Target, a chemokine interleukin-8-like domain-containing protein from Percomorphaceae: MTISIFQQLYIRRLACLAVLVAMVATTTSQPMKISSCCTKVSTEIVTAPIIGYRIQRRNLPCVRAVIFETTEGDVCSHWRQDWVFEKIKELAQAQRAKKTTPATTTSSP

Starting binder, a nanobody: QLQLVESGGGLVQAGGSMRLSCAASRNIIYFEVGWHRQAPGKQRELVAKINLGRIDYADSVKGRFTISRDNTKNTVYLQMNSLKVEDTAVYYCAALDVKDFEDYWGQGTQVTVSS

Folding the sequences together gives this model.
Amino acid sequence: MTISIFQQLYIRRLACLAVLVAMVATTTSQPMKISSCCTKVSTEIVTAPIIGYRIQRRNLPCVRAVIFETTEGDVCSHWRQDWVFEKIKELAQAQRAKKTTPATTTSSP
Amino acid sequence: QLQLVESGGGLVQAGGSMRLSCAASRNIIYFEVGWHRQAPGKQRELVAKINLGRIDYADSVKGRFTISRDNTKNTVYLQMNSLKVEDTAVYYCAALDVKDFEDYWGQGTQVTVSS
Repeated sequence: MTISIFQQLYIRRLACLAVLVAMVATTTSQPMKISSCCTKVSTEIVTAPIIGYRIQRRNLPCVRAVIFETTEGDVCSHWRQDWVFEKIKELAQAQRAKKTTPATTTSSP
Repeated sequence: QLQLVESGGGLVQAGGSMRLSCAASRNIIYFEVGWHRQAPGKQRELVAKINLGRIDYADSVKGRFTISRDNTKNTVYLQMNSLKVEDTAVYYCAALDVKDFEDYWGQGTQVTVSS
């Protein structure tokens, strides 16, 4: 038999394709901040340049951490590491050096 | 140990401004210091925090409140502008010592915003 069977199969295949296309077009990427906190920490010394830090208190699944903000991204560090506090002290010393810089204007005396 | 003393609270009309101070008994340059508030019948919430690398604000206060510090006076400030009745709360200063994750809290200062 005959062209009728092929037409039915063809129509069913086209309908499935149309449904699949419609489903794909409705999917949007939403920013999901699941686990936007440190759930694990490293003891490895951060070698990338550090530009800031924040403190994460324990609030499961988030663990106690010092989060170093580096030029290469955030690093979850274990707070008890001696080098962690030394890095924070280095930031404080750099901030004091910046405060001794006088305000600059665009004009000369 | 570390003692924190808040000051500057009181009564203010809506739309007004107020500055809170948190004086520390010793150097707090390495601490993360924050302001929290607790309205009647509500849980305590973070308002603003500051450390050497960043400042963070709650969304409800962005653009209206400014946290700052003066390390020569061991003092952290909260400048509150465009105050609303919903800002009425007891405001607490808290400091976290990075070295041992110990929290220190002040006794709080009342801020009341009247319409």

The site spanned a target strand carrying Tyr53 and Ile55, the adjoining loop residue Arg57, and a helix presenting Phe85, Ile88 and Ala92. Numbering is sequential along each chain, not by an antibody scheme, and every change was made in the binder. All structures, and all gains or losses in binding, were computed rather than measured. Each variant was built on the best design so far, called the reference.

The first variant carried Ile29→Gly in CDR1, where isoleucine had only grazed target Arg96. The target was predicted to be engaged about as well as by the starting design, which remained the reference. Gly29 brushed target Ala92, and the branched side chain seemed to have contributed little.

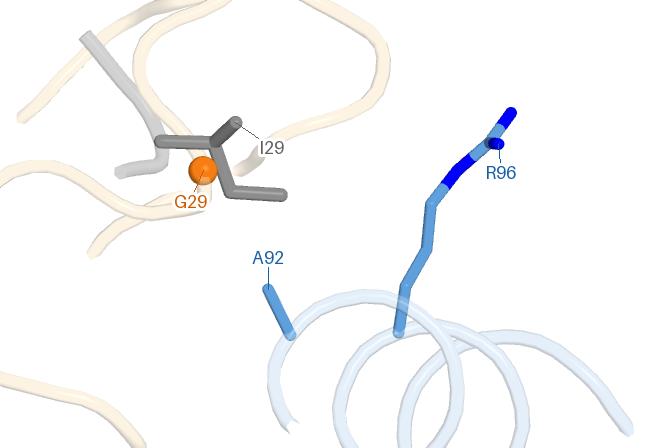
Ile29→Gly near target Ala92 and Arg96, with the old residue gray, the new one orange and the target blue. Each close-up shows one of several predicted models, with close polar atoms joined by dashes; the text follows the consensus of the predictions, so the two can differ.

Tyr30→Trp, Asn51→Ile and Leu96→Glu came together. Tyr30 had rested on target Phe85, Ile88 and Lys89, Asn51 had hydrogen-bonded to the target's Tyr53 backbone, and Leu96 had touched target Ile55 and Arg57. Predicted binding weakened, and no reliable pose emerged. A carboxylate beside target Ile55 may have been costly, though no change was isolated.

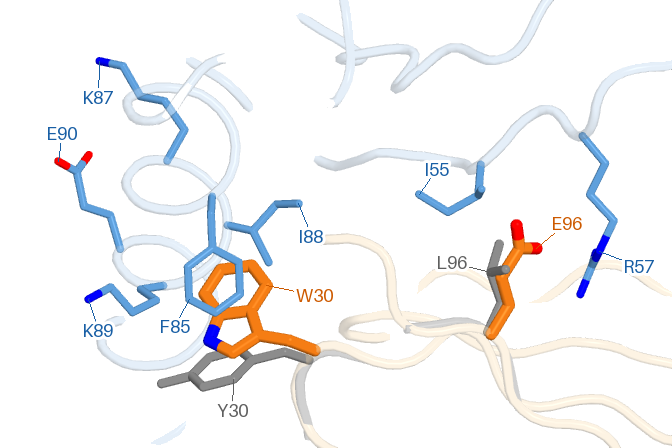
Tyr30→Trp and Leu96→Glu laid onto the reference pose, with target Ile55, Arg57, Phe85, Ile88 and Lys89.

Ile29→Leu, Asn51→Leu and Leu96→Ile altered the residues beside target Arg96, Tyr53 and the Ile55/Arg57 pair, respectively. The modelled binder appeared to match the reference, which was kept. Leu51 met target Tyr53 and Ile55 without the hydrogen bond, Ile96 held only target Arg57, and Leu29 found no stable partner. Gains and losses may have cancelled.

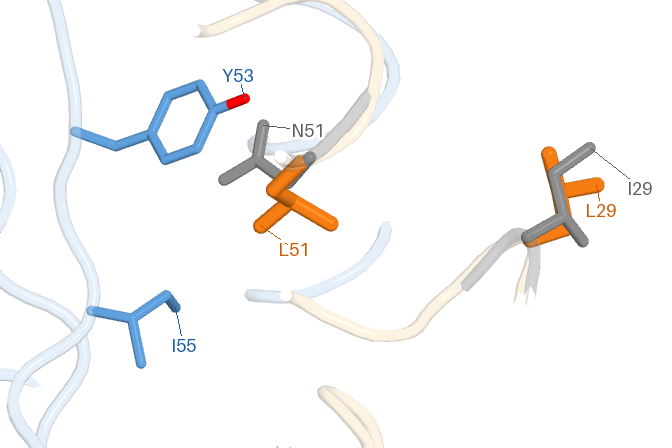
Asn51→Leu and Ile29→Leu with target Tyr53 and Ile55, the old binder laid onto the new pose.

Glu32→Met, Asn51→Val and Lys99→Met replaced polar residues that had touched target Ile55, Tyr53 and Phe85, respectively. The target was predicted to be engaged less well than by the reference. The binder could not be placed with confidence, leaving the cause open.

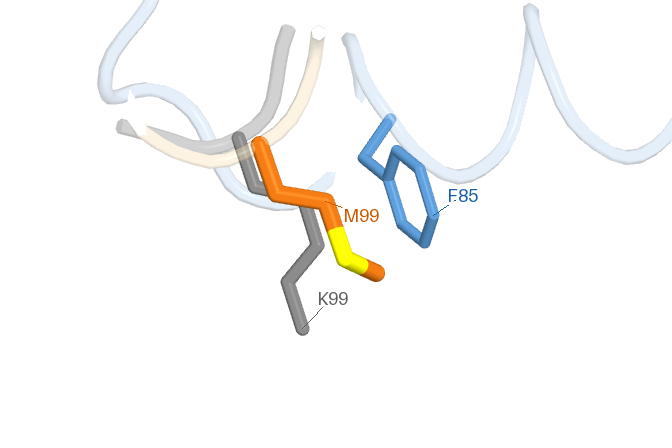
Lys99→Met laid onto the reference pose beside target Phe85.

Another variant combined Lys49→Arg, Asn51→Ile and Leu96→Phe. Lys49 had skimmed target Ile55, Asn51 had bonded to target Tyr53, and Leu96 had lain against target Ile55 and Arg57. Predicted binding improved greatly, and this became the reference. Ile51 lay against target Tyr53 and Arg54, Phe96 covered leucine's former partners, and Arg49 made no lasting contact. The binder's Arg54 now bonded to the target's Tyr53 backbone. More nonpolar surface along the strand plausibly helped, but the credit belonged to the set.

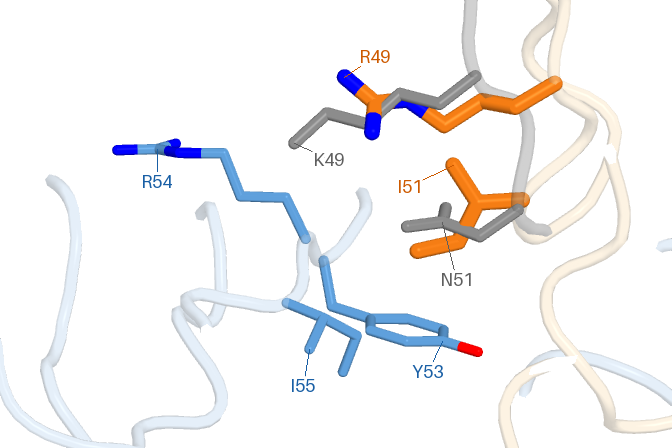
Asn51→Ile and Lys49→Arg with target Tyr53, Arg54 and Ile55.

Ile29→Gly was then tried in this background, where isoleucine leaned on target Arg96. The modelled binder appeared to outbind the reference and replaced it. The Gly29 backbone hydrogen-bonded to target Arg96, which the binder's framework Asn71 also reached. Removing the side chain probably let the arginine approach the backbone, a bond not seen when the same change was made in the starting design.

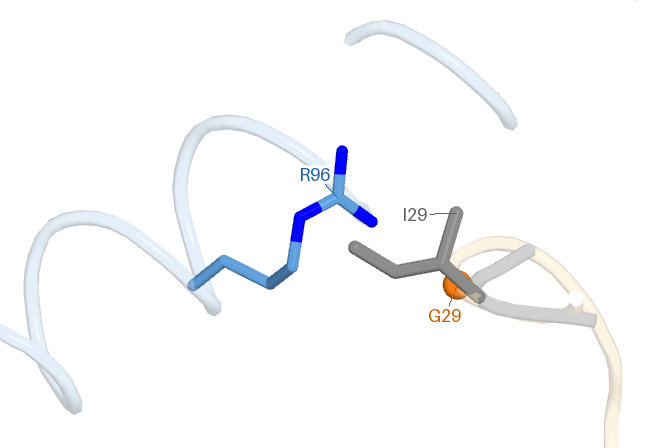
Ile29→Gly beside target Arg96.

Ile51→Leu, Leu52→Val and Asp103→Glu followed. Ile51 had touched target Tyr53 and Arg54, Leu52 had sat among target Gly52, Tyr53, Leu91 and Ala92, and Asp103 had formed a salt bridge with target Arg57. Predicted engagement was far poorer than with the reference. The salt bridge survived, but Leu51 lost target Arg54 and Val52 lost target Gly52. The shorter valine may have underfilled the space between strand and helix.

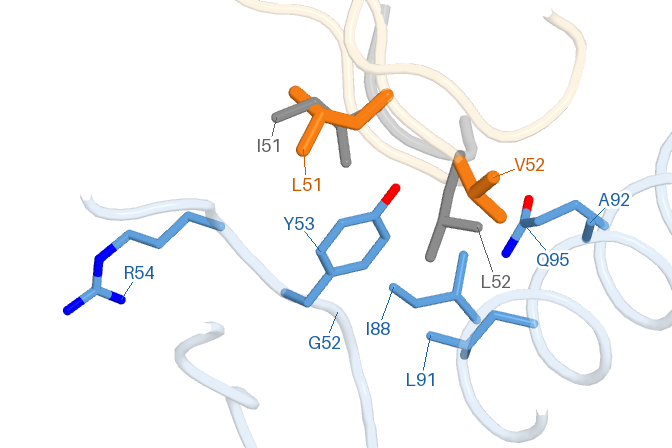
Leu52→Val and Ile51→Leu with target Gly52, Tyr53, Arg54, Leu91 and Ala92.

Phe101→Gln changed a CDR3 residue that had nestled among target Ile55, Arg57, Arg64, Ala65 and Trp79. Computed binding weakened sharply, with no dependable pose. A flexible, polar amide probably could not replace a flat ring in this partly nonpolar patch.

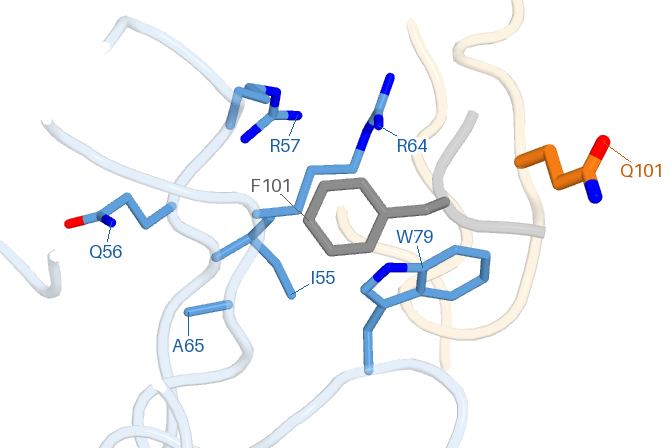
Phe101→Gln laid onto the reference pose, with target Ile55, Arg57, Arg64, Ala65 and Trp79.

Lys99→Met, on its own, replaced the lysine lying on target Phe85. The modelled binder fell far short of the reference. Met99 still touched that ring, while binder Tyr30 lost target Lys89. The lysine's charge may have mattered, but the contacts did not explain so large a drop.

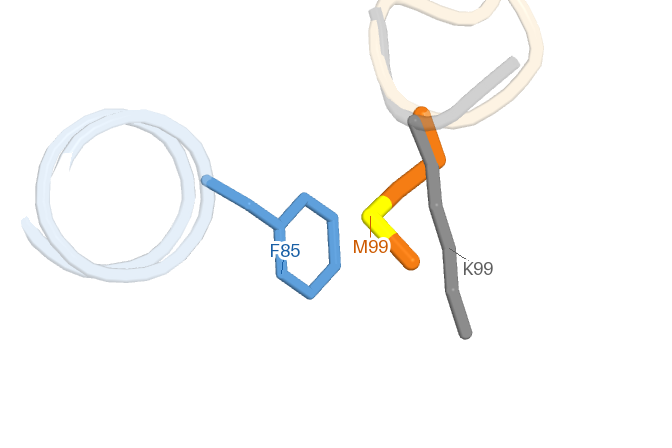
Lys99→Met beside target Phe85.

Ile51→Pro altered the CDR2 contact with target Tyr53 and Arg54. The target was predicted to be engaged far less well than by the reference. Pro51 had no consistent partner, and binder Asn71 parted from target Arg96. Proline's ring folds back onto its own backbone, so it probably lacked the reach and may have distorted the loop.

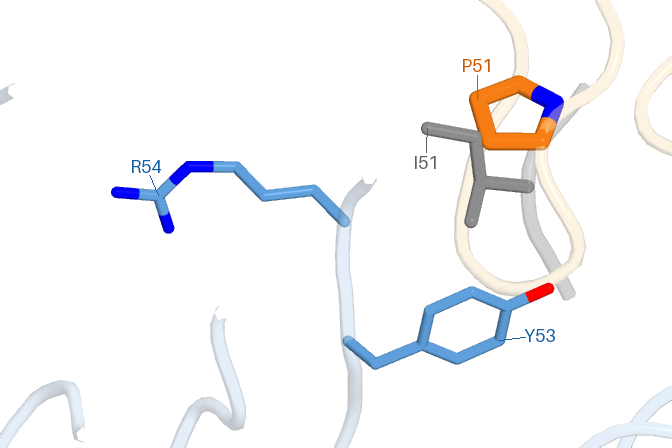
Ile51→Pro with target Tyr53 and Arg54.

Gly53→Glu added a side chain where the binder had scarcely met target Gln95. Predicted binding weakened relative to the reference. Glu53 did settle against that glutamine, so the contacts offered no clear explanation. Lost backbone freedom or partial burial of a charge may have outweighed the added contact.

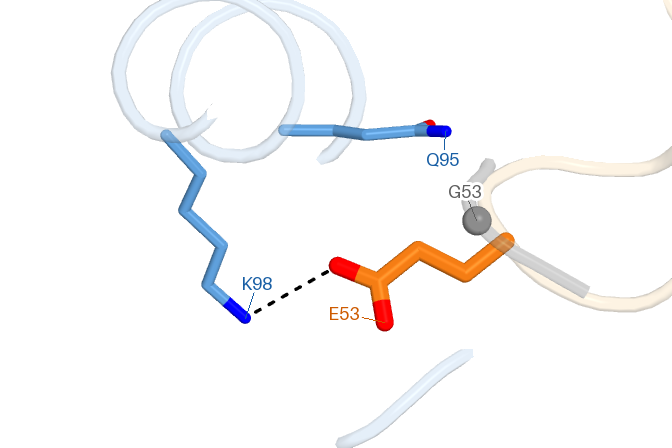
Gly53→Glu with target Gln95 and Lys98.

Ile51→Met, Leu52→Tyr and Lys99→Met changed residues on the target's strand, between its strand and helix, and on its Phe85, respectively. The modelled binder appeared to underperform the reference badly. Tyr52 kept leucine's partners and added target Gln95, whereas Met51 lost target Tyr53. Met99 alone had done comparable harm, so the other two could not be judged.

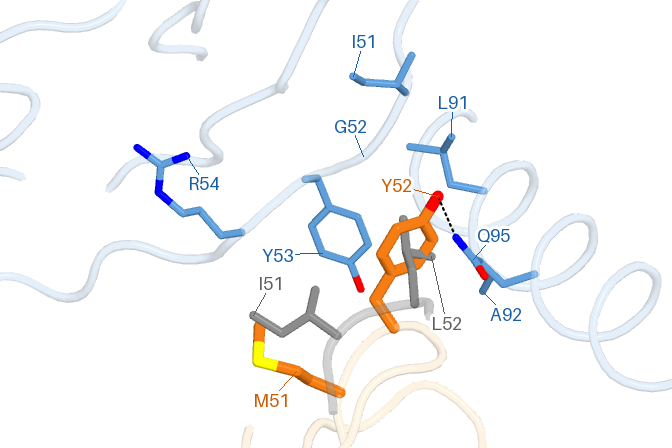
Leu52→Tyr and Ile51→Met with target Gly52, Tyr53, Arg54, Leu91, Ala92 and Gln95.

Ile51→Leu was tested singly at the contact with target Tyr53 and Arg54. Predicted engagement was about equal to that of the reference, and isoleucine stayed. Leu51 kept both partners, suggesting that size and nonpolar character mattered more here than where the side chain branched.

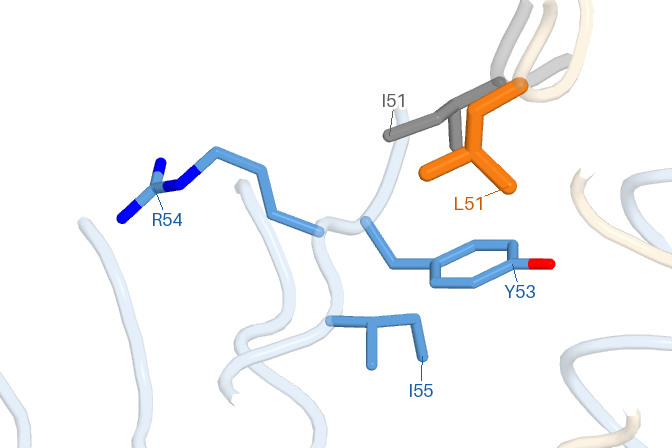
Ile51→Leu with target Tyr53, Arg54 and Ile55.

Ile51→Asn and Phe96→Leu put starting residues back along the target's Tyr53-to-Arg57 stretch, while Lys99→Arg changed the contact with its Phe85. Computed binding weakened greatly. Asn51 regained its backbone hydrogen bond, and Leu96 and Arg99 kept their predecessors' partners, but the positively charged Arg54 residues of the two chains drew close. The result fitted a preference for nonpolar bulk on the strand, although Arg99 may have contributed.

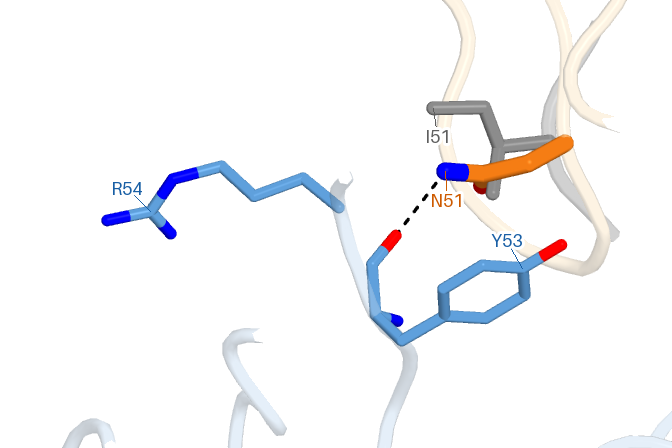
Ile51→Asn with target Tyr53 and Arg54.

Ile51→Leu, Phe96→Leu and Val98→Ile exchanged nonpolar residues, the first two along that same stretch and the third against target Phe85 and Ile88. The modelled binder trailed the reference by a wide margin. The pose shifted, with Leu96 losing target Ile55, Ile98 losing target Ile88, and Leu52 leaving target Tyr53 and Leu91. Since Leu51 alone was tolerated, suspicion fell on the CDR3 changes.

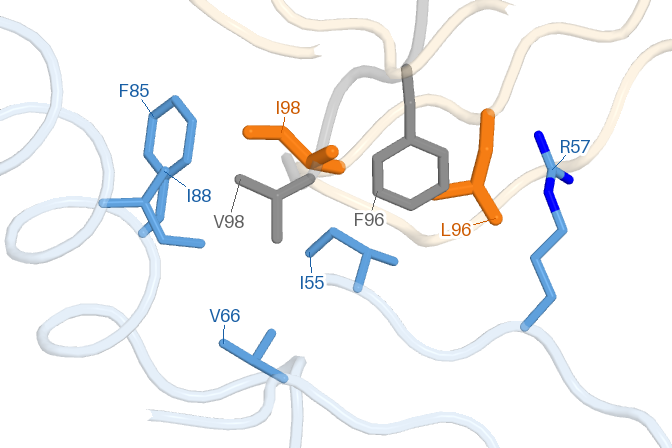
Val98→Ile and Phe96→Leu with target Ile55, Arg57, Val66, Phe85 and Ile88.

Glu32→Trp, Ile51→Val and Asp103→Thr replaced both acids paired with target Arg57, along with the isoleucine on target Tyr53 and Arg54. The target was predicted to be engaged much less well than by the reference, and no trustworthy pose was found. Losing both salt bridges was a plausible cause, as was crowding by tryptophan.

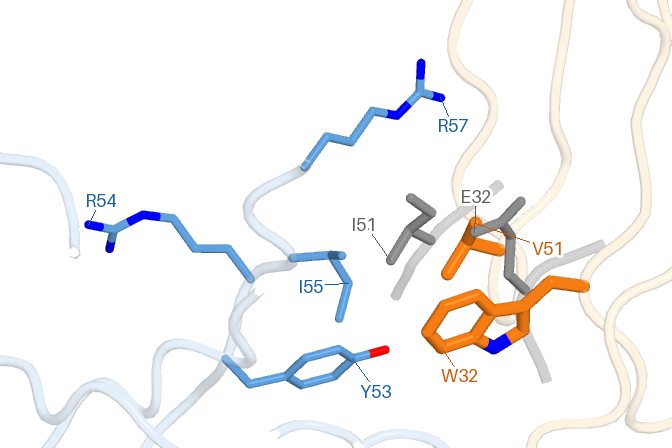
Glu32→Trp and Ile51→Val laid onto the reference pose, with target Tyr53, Arg54, Ile55 and Arg57.

Ile51→Leu, Lys99→Arg and Asp100→Thr changed the strand contact, the lysine on target Phe85 and an aspartate just reaching target Trp79. Predicted binding dropped steeply. Leu51 traded target Arg54 for Ile55, the other two kept their contacts, and binder Leu52, Asn71 and Phe101 each lost a partner. Arg99 or Thr100 may have altered how CDR3 sat, but neither was tested alone.

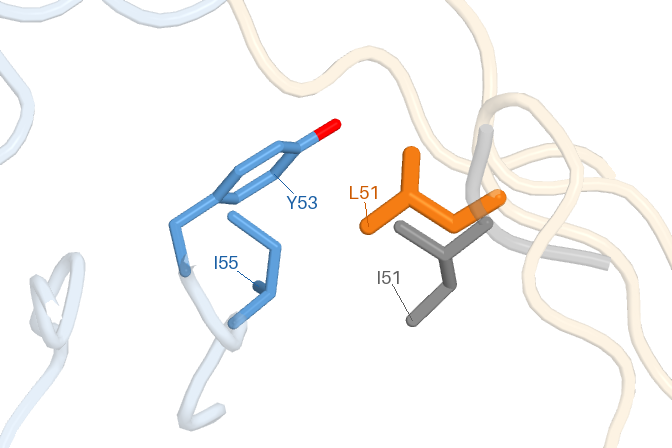
Ile51→Leu with target Tyr53 and Ile55, the old binder laid onto the new pose.

Phe96→Thr replaced the ring over target Ile55 and Arg57. The modelled binder appeared far weaker than the reference and had no well-defined pose. A small polar side chain probably could neither cover the isoleucine nor offer the arginine a broad face to lie against.

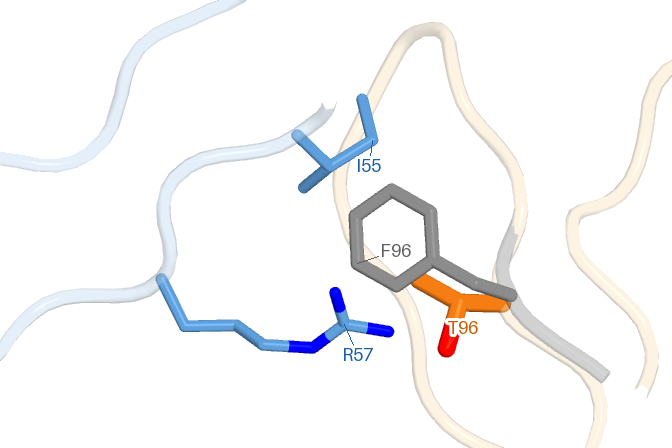
Phe96→Thr laid onto the reference pose, with target Ile55 and Arg57.

Glu32→Leu, Leu52→Lys and Phe101→Leu changed an acid paired with target Arg57, the leucine against target Leu91 and Ala92, and the ring beside target Trp79. Predicted engagement was far below that of the reference, and the placement was uncertain. A lost salt bridge, a buried charge and a missing ring could each have contributed.

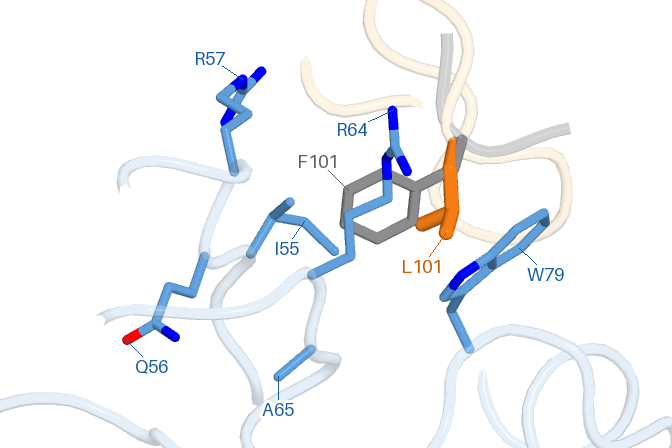
Phe101→Leu laid onto the reference pose, with target Ile55, Arg57, Arg64, Ala65 and Trp79.

The best design overall carried Ile29→Gly, Lys49→Arg, Asn51→Ile and Leu96→Phe. It was predicted to bind far better than the start, with a confidently modelled interface.

Final sequence: QLQLVESGGGLVQAGGSMRLSCAASRNIGYFEVGWHRQAPGKQRELVARIILGRIDYADSVKGRFTISRDNTKNTVYLQMNSLKVEDTAVYYCAAFDVKDFEDYWGQGTQVTVSS

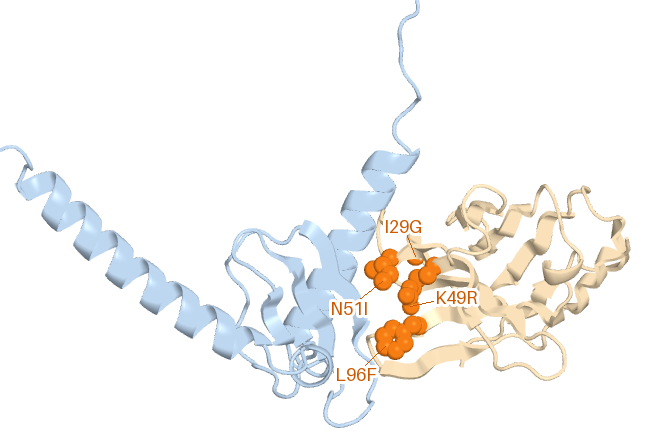
The final complex, with the target pale blue, the binder pale orange and side chains that differ from the start as orange spheres.

The predictions favored nonpolar cover along the target's strand: isoleucine or leucine at binder position 51, and phenylalanine at 96 and 101 around target Ile55 and Arg57. Binder Leu52 bridged strand and helix, while Tyr30, Val98 and Lys99 held the helix near target Phe85. Glycine at 29 helped only once the other three changes were present. The best design also paired binder Glu32 and Asp103 with target Arg57, and binder Arg54 with target Glu69, though none of these was tested singly. Nor was binder Arg49, which sat near the like charge of target Arg57. The predictions argued against proline at 51, glutamate at 53, methionine at 99, and smaller polar residues in place of either phenylalanine.